# Designing a minibinder against a DUF7344 domain

The target was a DUF7344 domain-containing protein from Haloferacales.

Target sequence: MEQQTNSVTTSTALELLKNPCRKALLQQLILVEQQPVHLDHLIGLLPDGNSPEAQAQLKTELHHIHLPKLADADVIAYNQTDETISYRSTRKIEKLIDFIDTSL

Starting binder: NLLLKEIESFLSKDIDIFIYEIRKNGKSKEKVKKILKRVGKGYPKIVDFLVDLLEEDEGDIDAEEIKKIFYDLYEVFKN

In silico complex, binder last:
């Protein structure tokens, strides 16, 4: 397979996932079959987006804080013009999320 | 949650002796893994998982970084 595989350290992966918003975002991104996916669609899947005010606040935090952090680690590709996001396959993130999901 | 209880117990009871052992015996991944297995033998799920994660990382790990990893792991599971 000639596809890129992203590699992050355990410390970086945990830093990204310890914020509940980033964790929920990544949990949804890994499940979405059609990518790139629009930011507004992702916000609708997140548990914190239960009112227009909450969605607007969440979008602001994602745009200014979380999407830059995830893009800097090469875990996502964010197209600002289209407001679309693509997940970059990251083994360490997927192992952590799988462990979280199967430990309940 | 049993797993979260394991993490809380390790952080409250054993983290300080673990960090002390890392500082005394050096910071190679092999030594960190051995110390973790010994000090964390009451917490096999978390220990086995963390050992697997660290195996894939390049380079050695110091006491400050491993301490941060444990607290970050707690935050990840706590939500």
């Amino acid at each position: 397979m000639e596809q890129q595989t992203n590699s992050v350290t355990t410390s970086t992966a945990l830093e990204l996932l310890k914020n509940p918003c980033r964790k929920a975002l990544l949990q949804q991104l890994i499940l979405v079959e059609q990518q790139p996916v629009h930011l507004d669609h992702l916000i609708g899947l997140l548990p914190d987006g239960n009112s227009p005010e909450a969605q607007a606040q969440l979008k602001t935090e994602l745009h200014h804080i979380h999407l830059p952090k995830l893009a800097d680690a090469d875990v996502i590709a964010y197209n600002q013009t289209d407001e679309t996001i693509s997940y970059r396959s990251t083994r360490k993130i997927e192992k952590l999320i799988d462990f979280i999901d199967t430990s309940l | 949650n049993l797993l979260l209880k394991e993490i809380e117990s390790f952080l409250s009871k054993d983290i300080d002796i673990f960090i002390y052992e890392i500082r005394k015996n050096g910071k190679s991944k092999e030594k960190v893994k051995k110390i973790l297995k010994r000090v964390g033998k009451g917490y096999p799920k978390i220990v086995d998982f963390l050992v697997d994660l660290l195996e894939e990382d390049e380079g050695d790990i110091d006491a400050e970084e491993i301490k941060k990893i444990f607290y970050d792991l707690y935050e990840v599971f706590k939500n």

Every structure and outcome here is a computed prediction, not a laboratory measurement.

## The edges of the interface

The first step, Lys5Arg + Ile46Val + Glu75Ile, left predicted binding steady against the reference, the best design so far. Position 5 made no lasting target contact with either side chain. In helix 3, the shorter Val46 lost touch with target Phe99, while in helix 4, Ile75 settled against target Lys18, which the glutamate had only grazed. These shifts may have been minor or may have cancelled.

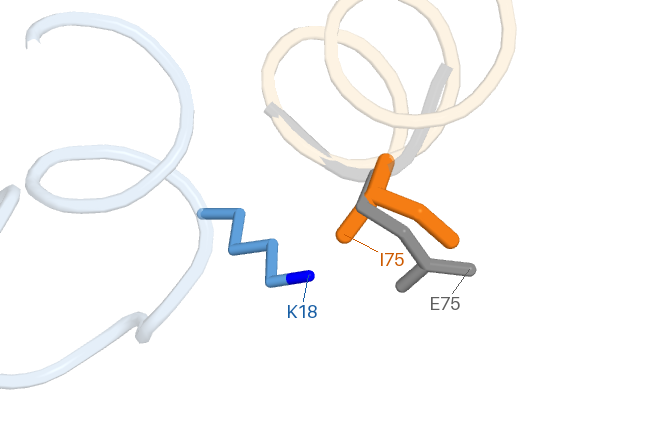
Glu75Ile beside target Lys18, with the old side chain gray, the new one orange and target residues blue. The close-ups each come from a single predicted structure, whose polar contacts are dashed; the discussion ignores those that don't recur across predictions.

For Asn79His, the computed verdict was neutral. At the binder's C-terminus, asparagine had skimmed target Pro20 and Lys23, and the histidine ring rested on Pro20 with no evident benefit.

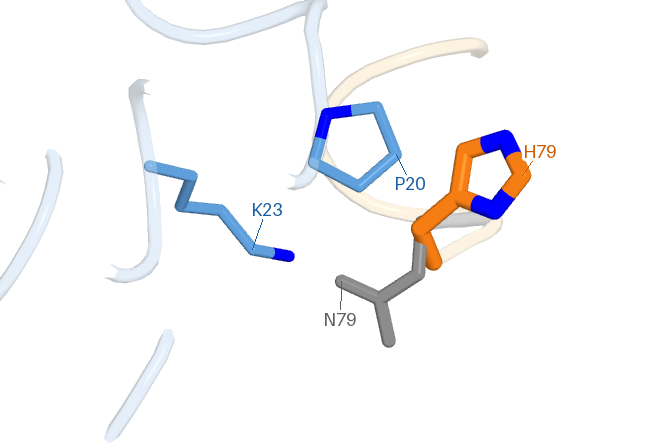
Asn79His with target Pro20 and Lys23.

## The acidic end of helix 3

With Asp57Leu + Glu65Asp + Glu75Ser, the modeled interaction lost a great deal of strength, and the binder could not be placed reliably. Binder Asp57, in the loop after helix 3, had lain against target Thr9, hydrogen-bonded to Thr10 and its backbone, and formed a salt bridge with Lys92. Leucine can make none of those polar bonds, so it was the likely culprit, although Glu65 had also touched target Ser11 and Glu75 had brushed Lys18.

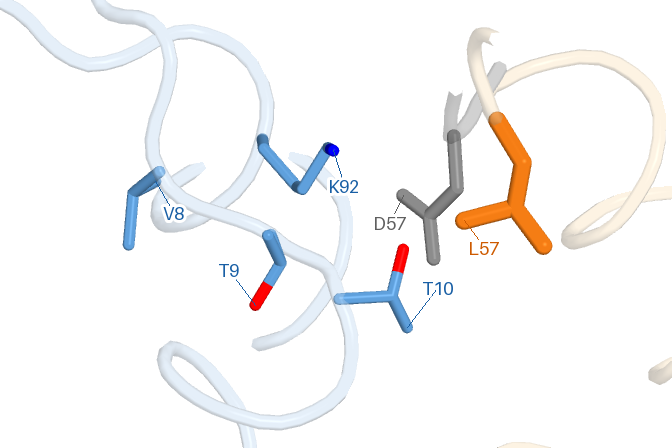
Asp57Leu with target Thr9, Thr10 and Lys92.

Glu56Leu was predicted to render the binder less potent. The glutamate had formed salt bridges with target Arg91, Lys92 and Lys95, whereas leucine could only lean on them. Binder Asp52 also lost its bridge to Lys95, and binder Leu53 its backbone hydrogen bonds. This basic patch apparently needed an opposite charge.

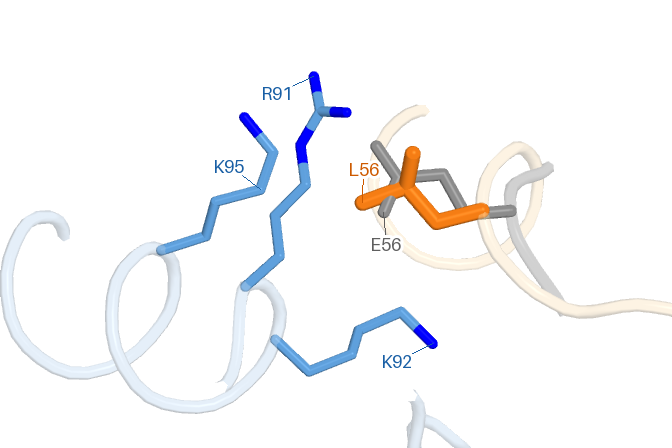
Glu56Leu with target Arg91, Lys92 and Lys95.

Asp57Asn made the binder a far looser partner in the prediction. Asparagine has nearly the shape of aspartate but no charge. It managed a hydrogen bond to target Lys92 but lost Thr9 and Thr10, and binder Leu53 also came away from Thr10. Because this change came alone, it implicated the carboxylate itself as an anchor.

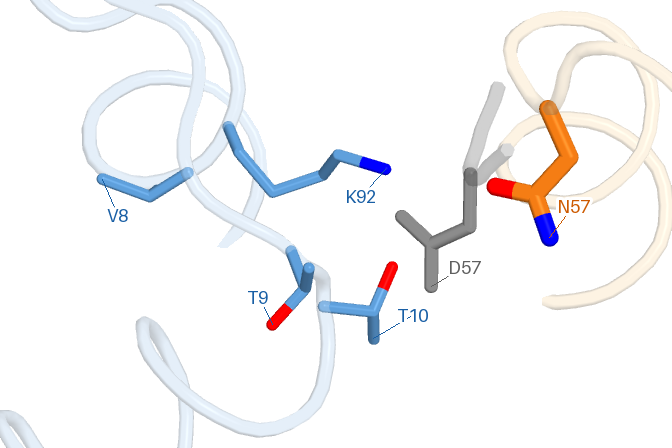
Asp57Asn with target Thr9, Thr10 and Lys92.

## The hydrophobic face and its rim

The modeled complex suggested that Phe77Met tightened binding, and this variant became the reference. In helix 4, the phenylalanine had touched target Phe99, Ile100 and Ser103. Methionine kept only Phe99, while binder Leu53 gained contact with target Lys95. A flexible side chain may have let the helices seat better, though the contacts alone did not explain the gain.

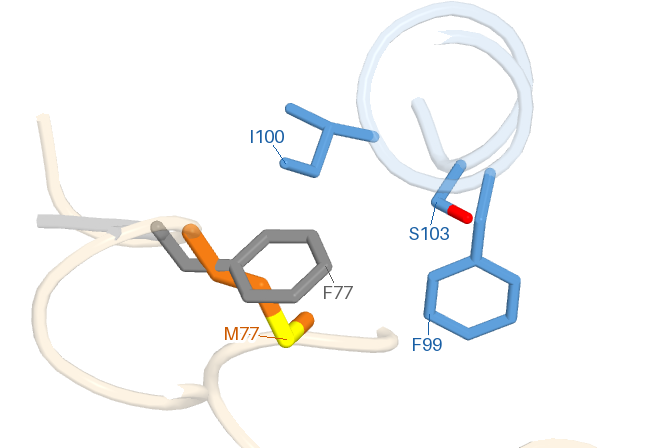
Phe77Met with target Phe99, Ile100 and Ser103.

With Leu54Lys, predicted binding deteriorated. In helix 3, lysine pressed against target Thr10, which leucine had merely grazed. Elsewhere, binder Lys45 reached target Phe99 and binder Ile69 left target Ser11. A positive charge beside the Asp57 anchor may have been unwelcome, but the cause remained unclear.

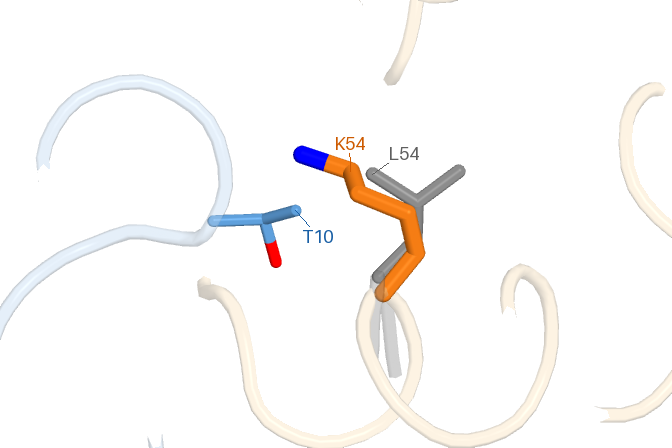
Leu54Lys beside target Thr10.

The computed verdict on Asn1Ser was neutral. Both small polar residues only brushed target Ser103 from the binder's N-terminus.

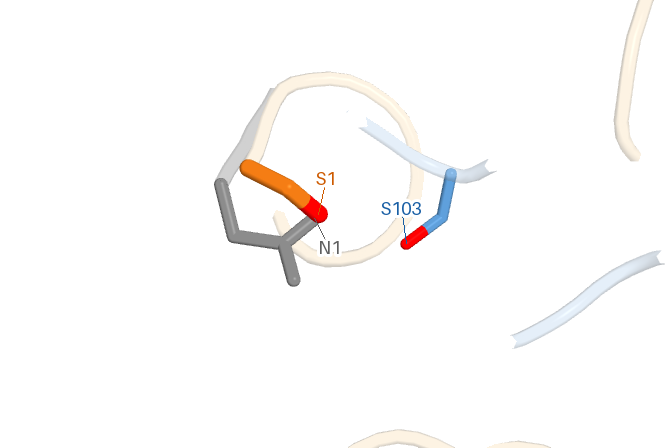
Asn1Ser beside target Ser103.

The Leu50Phe + Lys68Glu + Leu73Asn variant bound far more weakly than the reference in the model. Position 50 stayed off the target. In helix 4, reversing the charge at 68 removed a salt bridge with target Glu15, and Asn73 put a polar amide against target Leu14, where leucine had been. Either could have been costly, and new hydrogen bonds at the binder's termini did not compensate.

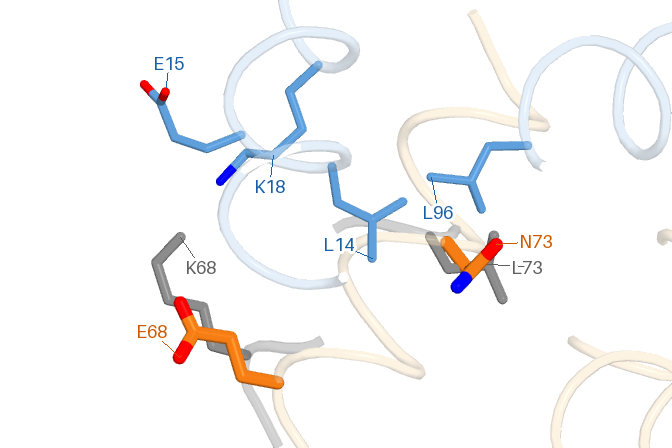
Leu73Asn and Lys68Glu with target Leu14, Glu15, Lys18 and Leu96.

Asn1Ser + Leu73Phe + Val76Ala was predicted to render the binder more potent, and all were carried forward. Leu73 had reached only target Leu14, but phenylalanine extended to Phe99 and Ile100, while binder Met77 left Phe99. A helical turn away, Ala76 gave up valine's contacts with target Leu14, Lys18 and Ile100, keeping Leu17 and a backbone hydrogen bond to Lys23. Since Asn1Ser alone had been neutral, the gain probably came from helix 4, where the smaller residue may have made room for the ring.

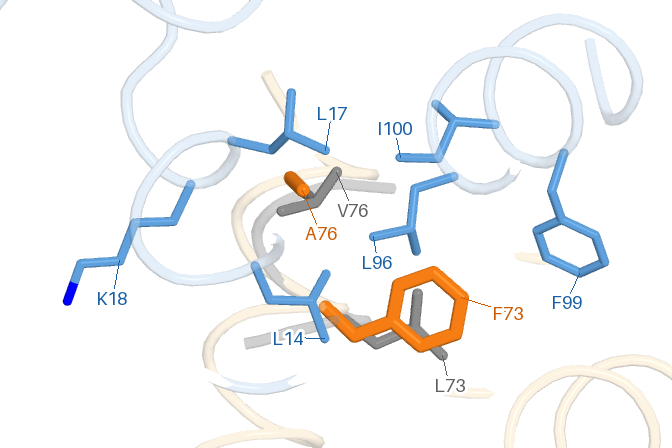
Val76Ala and Leu73Phe with target Leu14, Leu17, Lys18, Phe99 and Ile100.

## Around the loop between helices 3 and 4

Leu53Ile + Asp57Gln + Glu75Gln produced a much looser partner in the prediction. Leu53 had nestled among target Thr10, Lys92, Lys95 and Leu96, with backbone hydrogen bonds to Thr10 and Lys92. The beta-branched isoleucine merely touched Thr10. The longer, uncharged Gln57 held no steady contact, while Gln75 still lay against target Lys18. The result fitted a need for aspartate at 57, though Ile53 may have contributed.

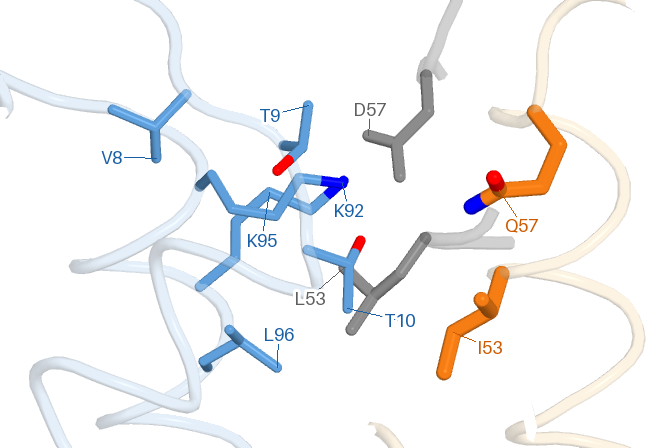
Leu53Ile and Asp57Gln with target Thr9, Thr10, Lys92, Lys95 and Leu96.

The modeled complex suggested that Glu64Asp did not alter binding. This helix 4 position kept its charge and stayed clear of the target.

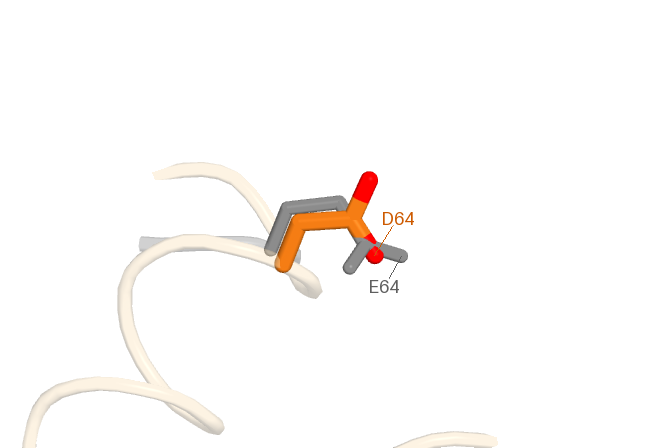
Glu64Asp, with no target residue near enough to draw.

Predicted binding also held steady with Ile61Val. Neither side chain at this loop position engaged the target, so losing a methyl group seemed to matter little.

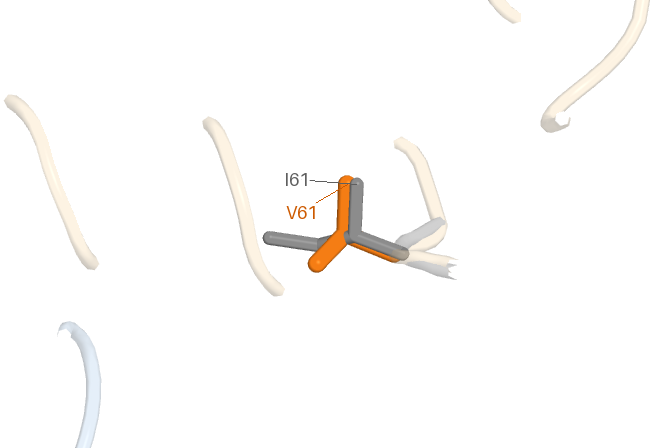
Ile61Val, with no target residue close enough to show.

## Around target Phe99 and Leu17

For Leu3Ala + Lys45Ile + Leu50Ile, the computed verdict was stabilizing, giving a new reference. In helix 1, Ala3 kept leucine's contact with target Phe99 but dropped Ser103. In helix 3, Ile45 replaced a charged neighbor of Phe99 with a nonpolar one, plausibly a better match for an aromatic ring. Ile50 made no steady target contact. Binder Phe73 shifted from target Ile100 to Leu96, and binder Glu56 lost its bridge to Lys92. No single change could be credited.

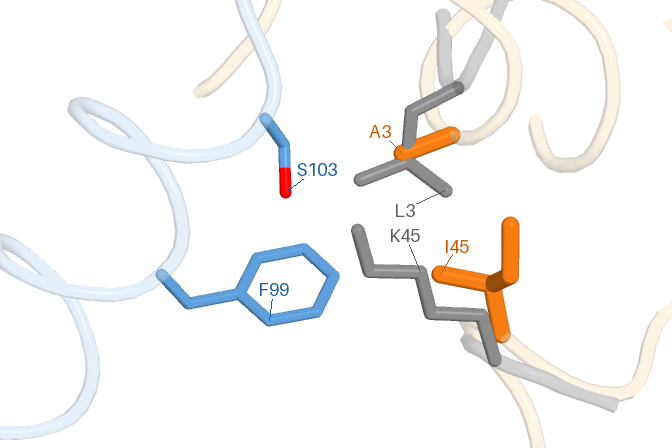
Leu3Ala and Lys45Ile with target Phe99 and Ser103.

With Ile45Lys + Phe73Leu + Ala76Val, which restored the starting residues at these positions, the modeled interaction lost strength. Lys45 only skimmed target Phe99, and Leu73 kept Leu14 but lost Leu96 and Phe99. Val76 regained target Lys18 and Ile100, but binder Leu53 lost part of its grip. This supported the newer residues as a group.

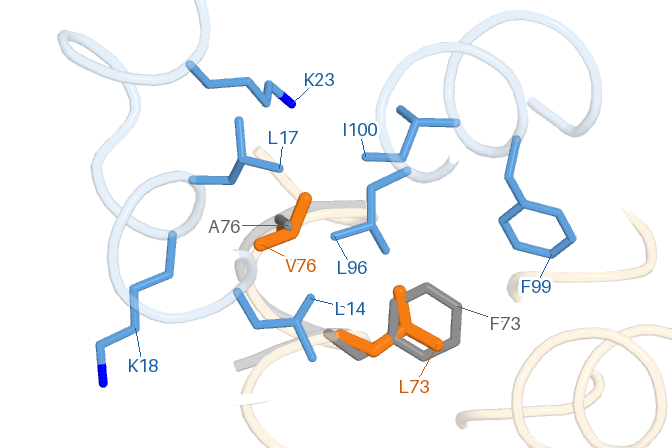
Ala76Val and Phe73Leu with target Leu14, Leu17, Lys18, Leu96, Phe99 and Ile100.

Ala3Ile + Asp57Leu + Ala76Asp was predicted to render the binder far less potent, and no dependable bound arrangement emerged. Leucine again removed the anchoring carboxylate. Position 76, previously against target Leu17, gained a charge, and position 3, previously against target Phe99, gained bulk. Their effects could not be separated.

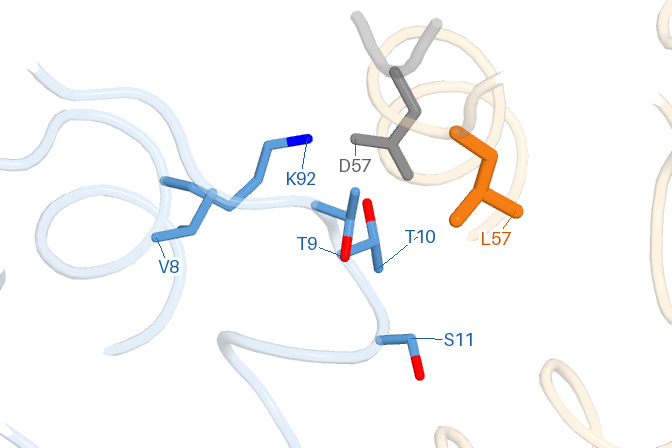
Asp57Leu near target Thr9, Thr10, Ser11 and Lys92, with the variant laid onto the earlier design's pose.

## What the target wants from a binder

The best design carried Asn1Ser + Leu3Ala + Lys45Ile + Leu50Ile + Leu73Phe + Val76Ala + Phe77Met. Its interface was modeled confidently, and its predicted binding was far better than the starting binder's.

Final binder: SLALKEIESFLSKDIDIFIYEIRKNGKSKEKVKKILKRVGKGYPIIVDFIVDLLEEDEGDIDAEEIKKIFYDFYEAMKN

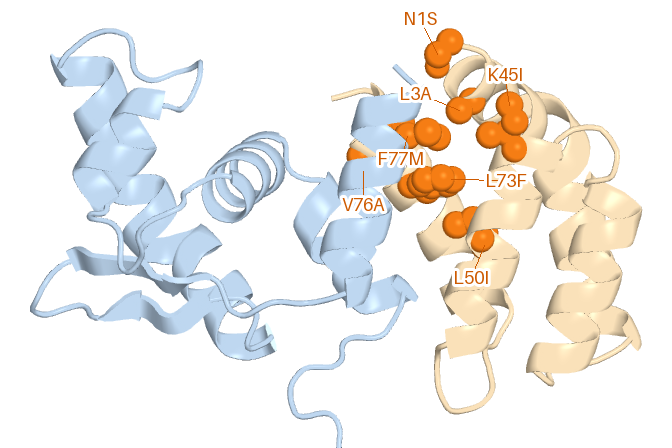
The whole final complex, with the target pale blue, the binder pale orange and side chains that differ from the start as orange spheres.

The predictions favored an acidic anchor beside a fitted hydrophobic surface. Binder Asp57 tied target Thr10 to Lys92, and every variant that replaced it was predicted to bind far worse. Binder Glu56 supplied negative charge for target Arg91 and Lys95. Binder Lys68 and Asp72 paired with target Glu15 and Lys18, though neither was tested alone.

Across target Leu14, Leu96 and Phe99, the best model placed nonpolar binder residues: Ile45, Phe49, Leu53, Ile69 and the aromatic Phe73, flanked by small alanines at 3 and 76. Methionine was favored over phenylalanine at 77, while the changes tried at 1, 61, 64 and 79 made little difference alone.

The predictions argued against removing the binder's charge at 56 or 57 and against lysine at 54. Less certainly, since these changes came in combinations, they disfavored isoleucine at 53, glutamate at 68 and polar side chains at 73 or 76.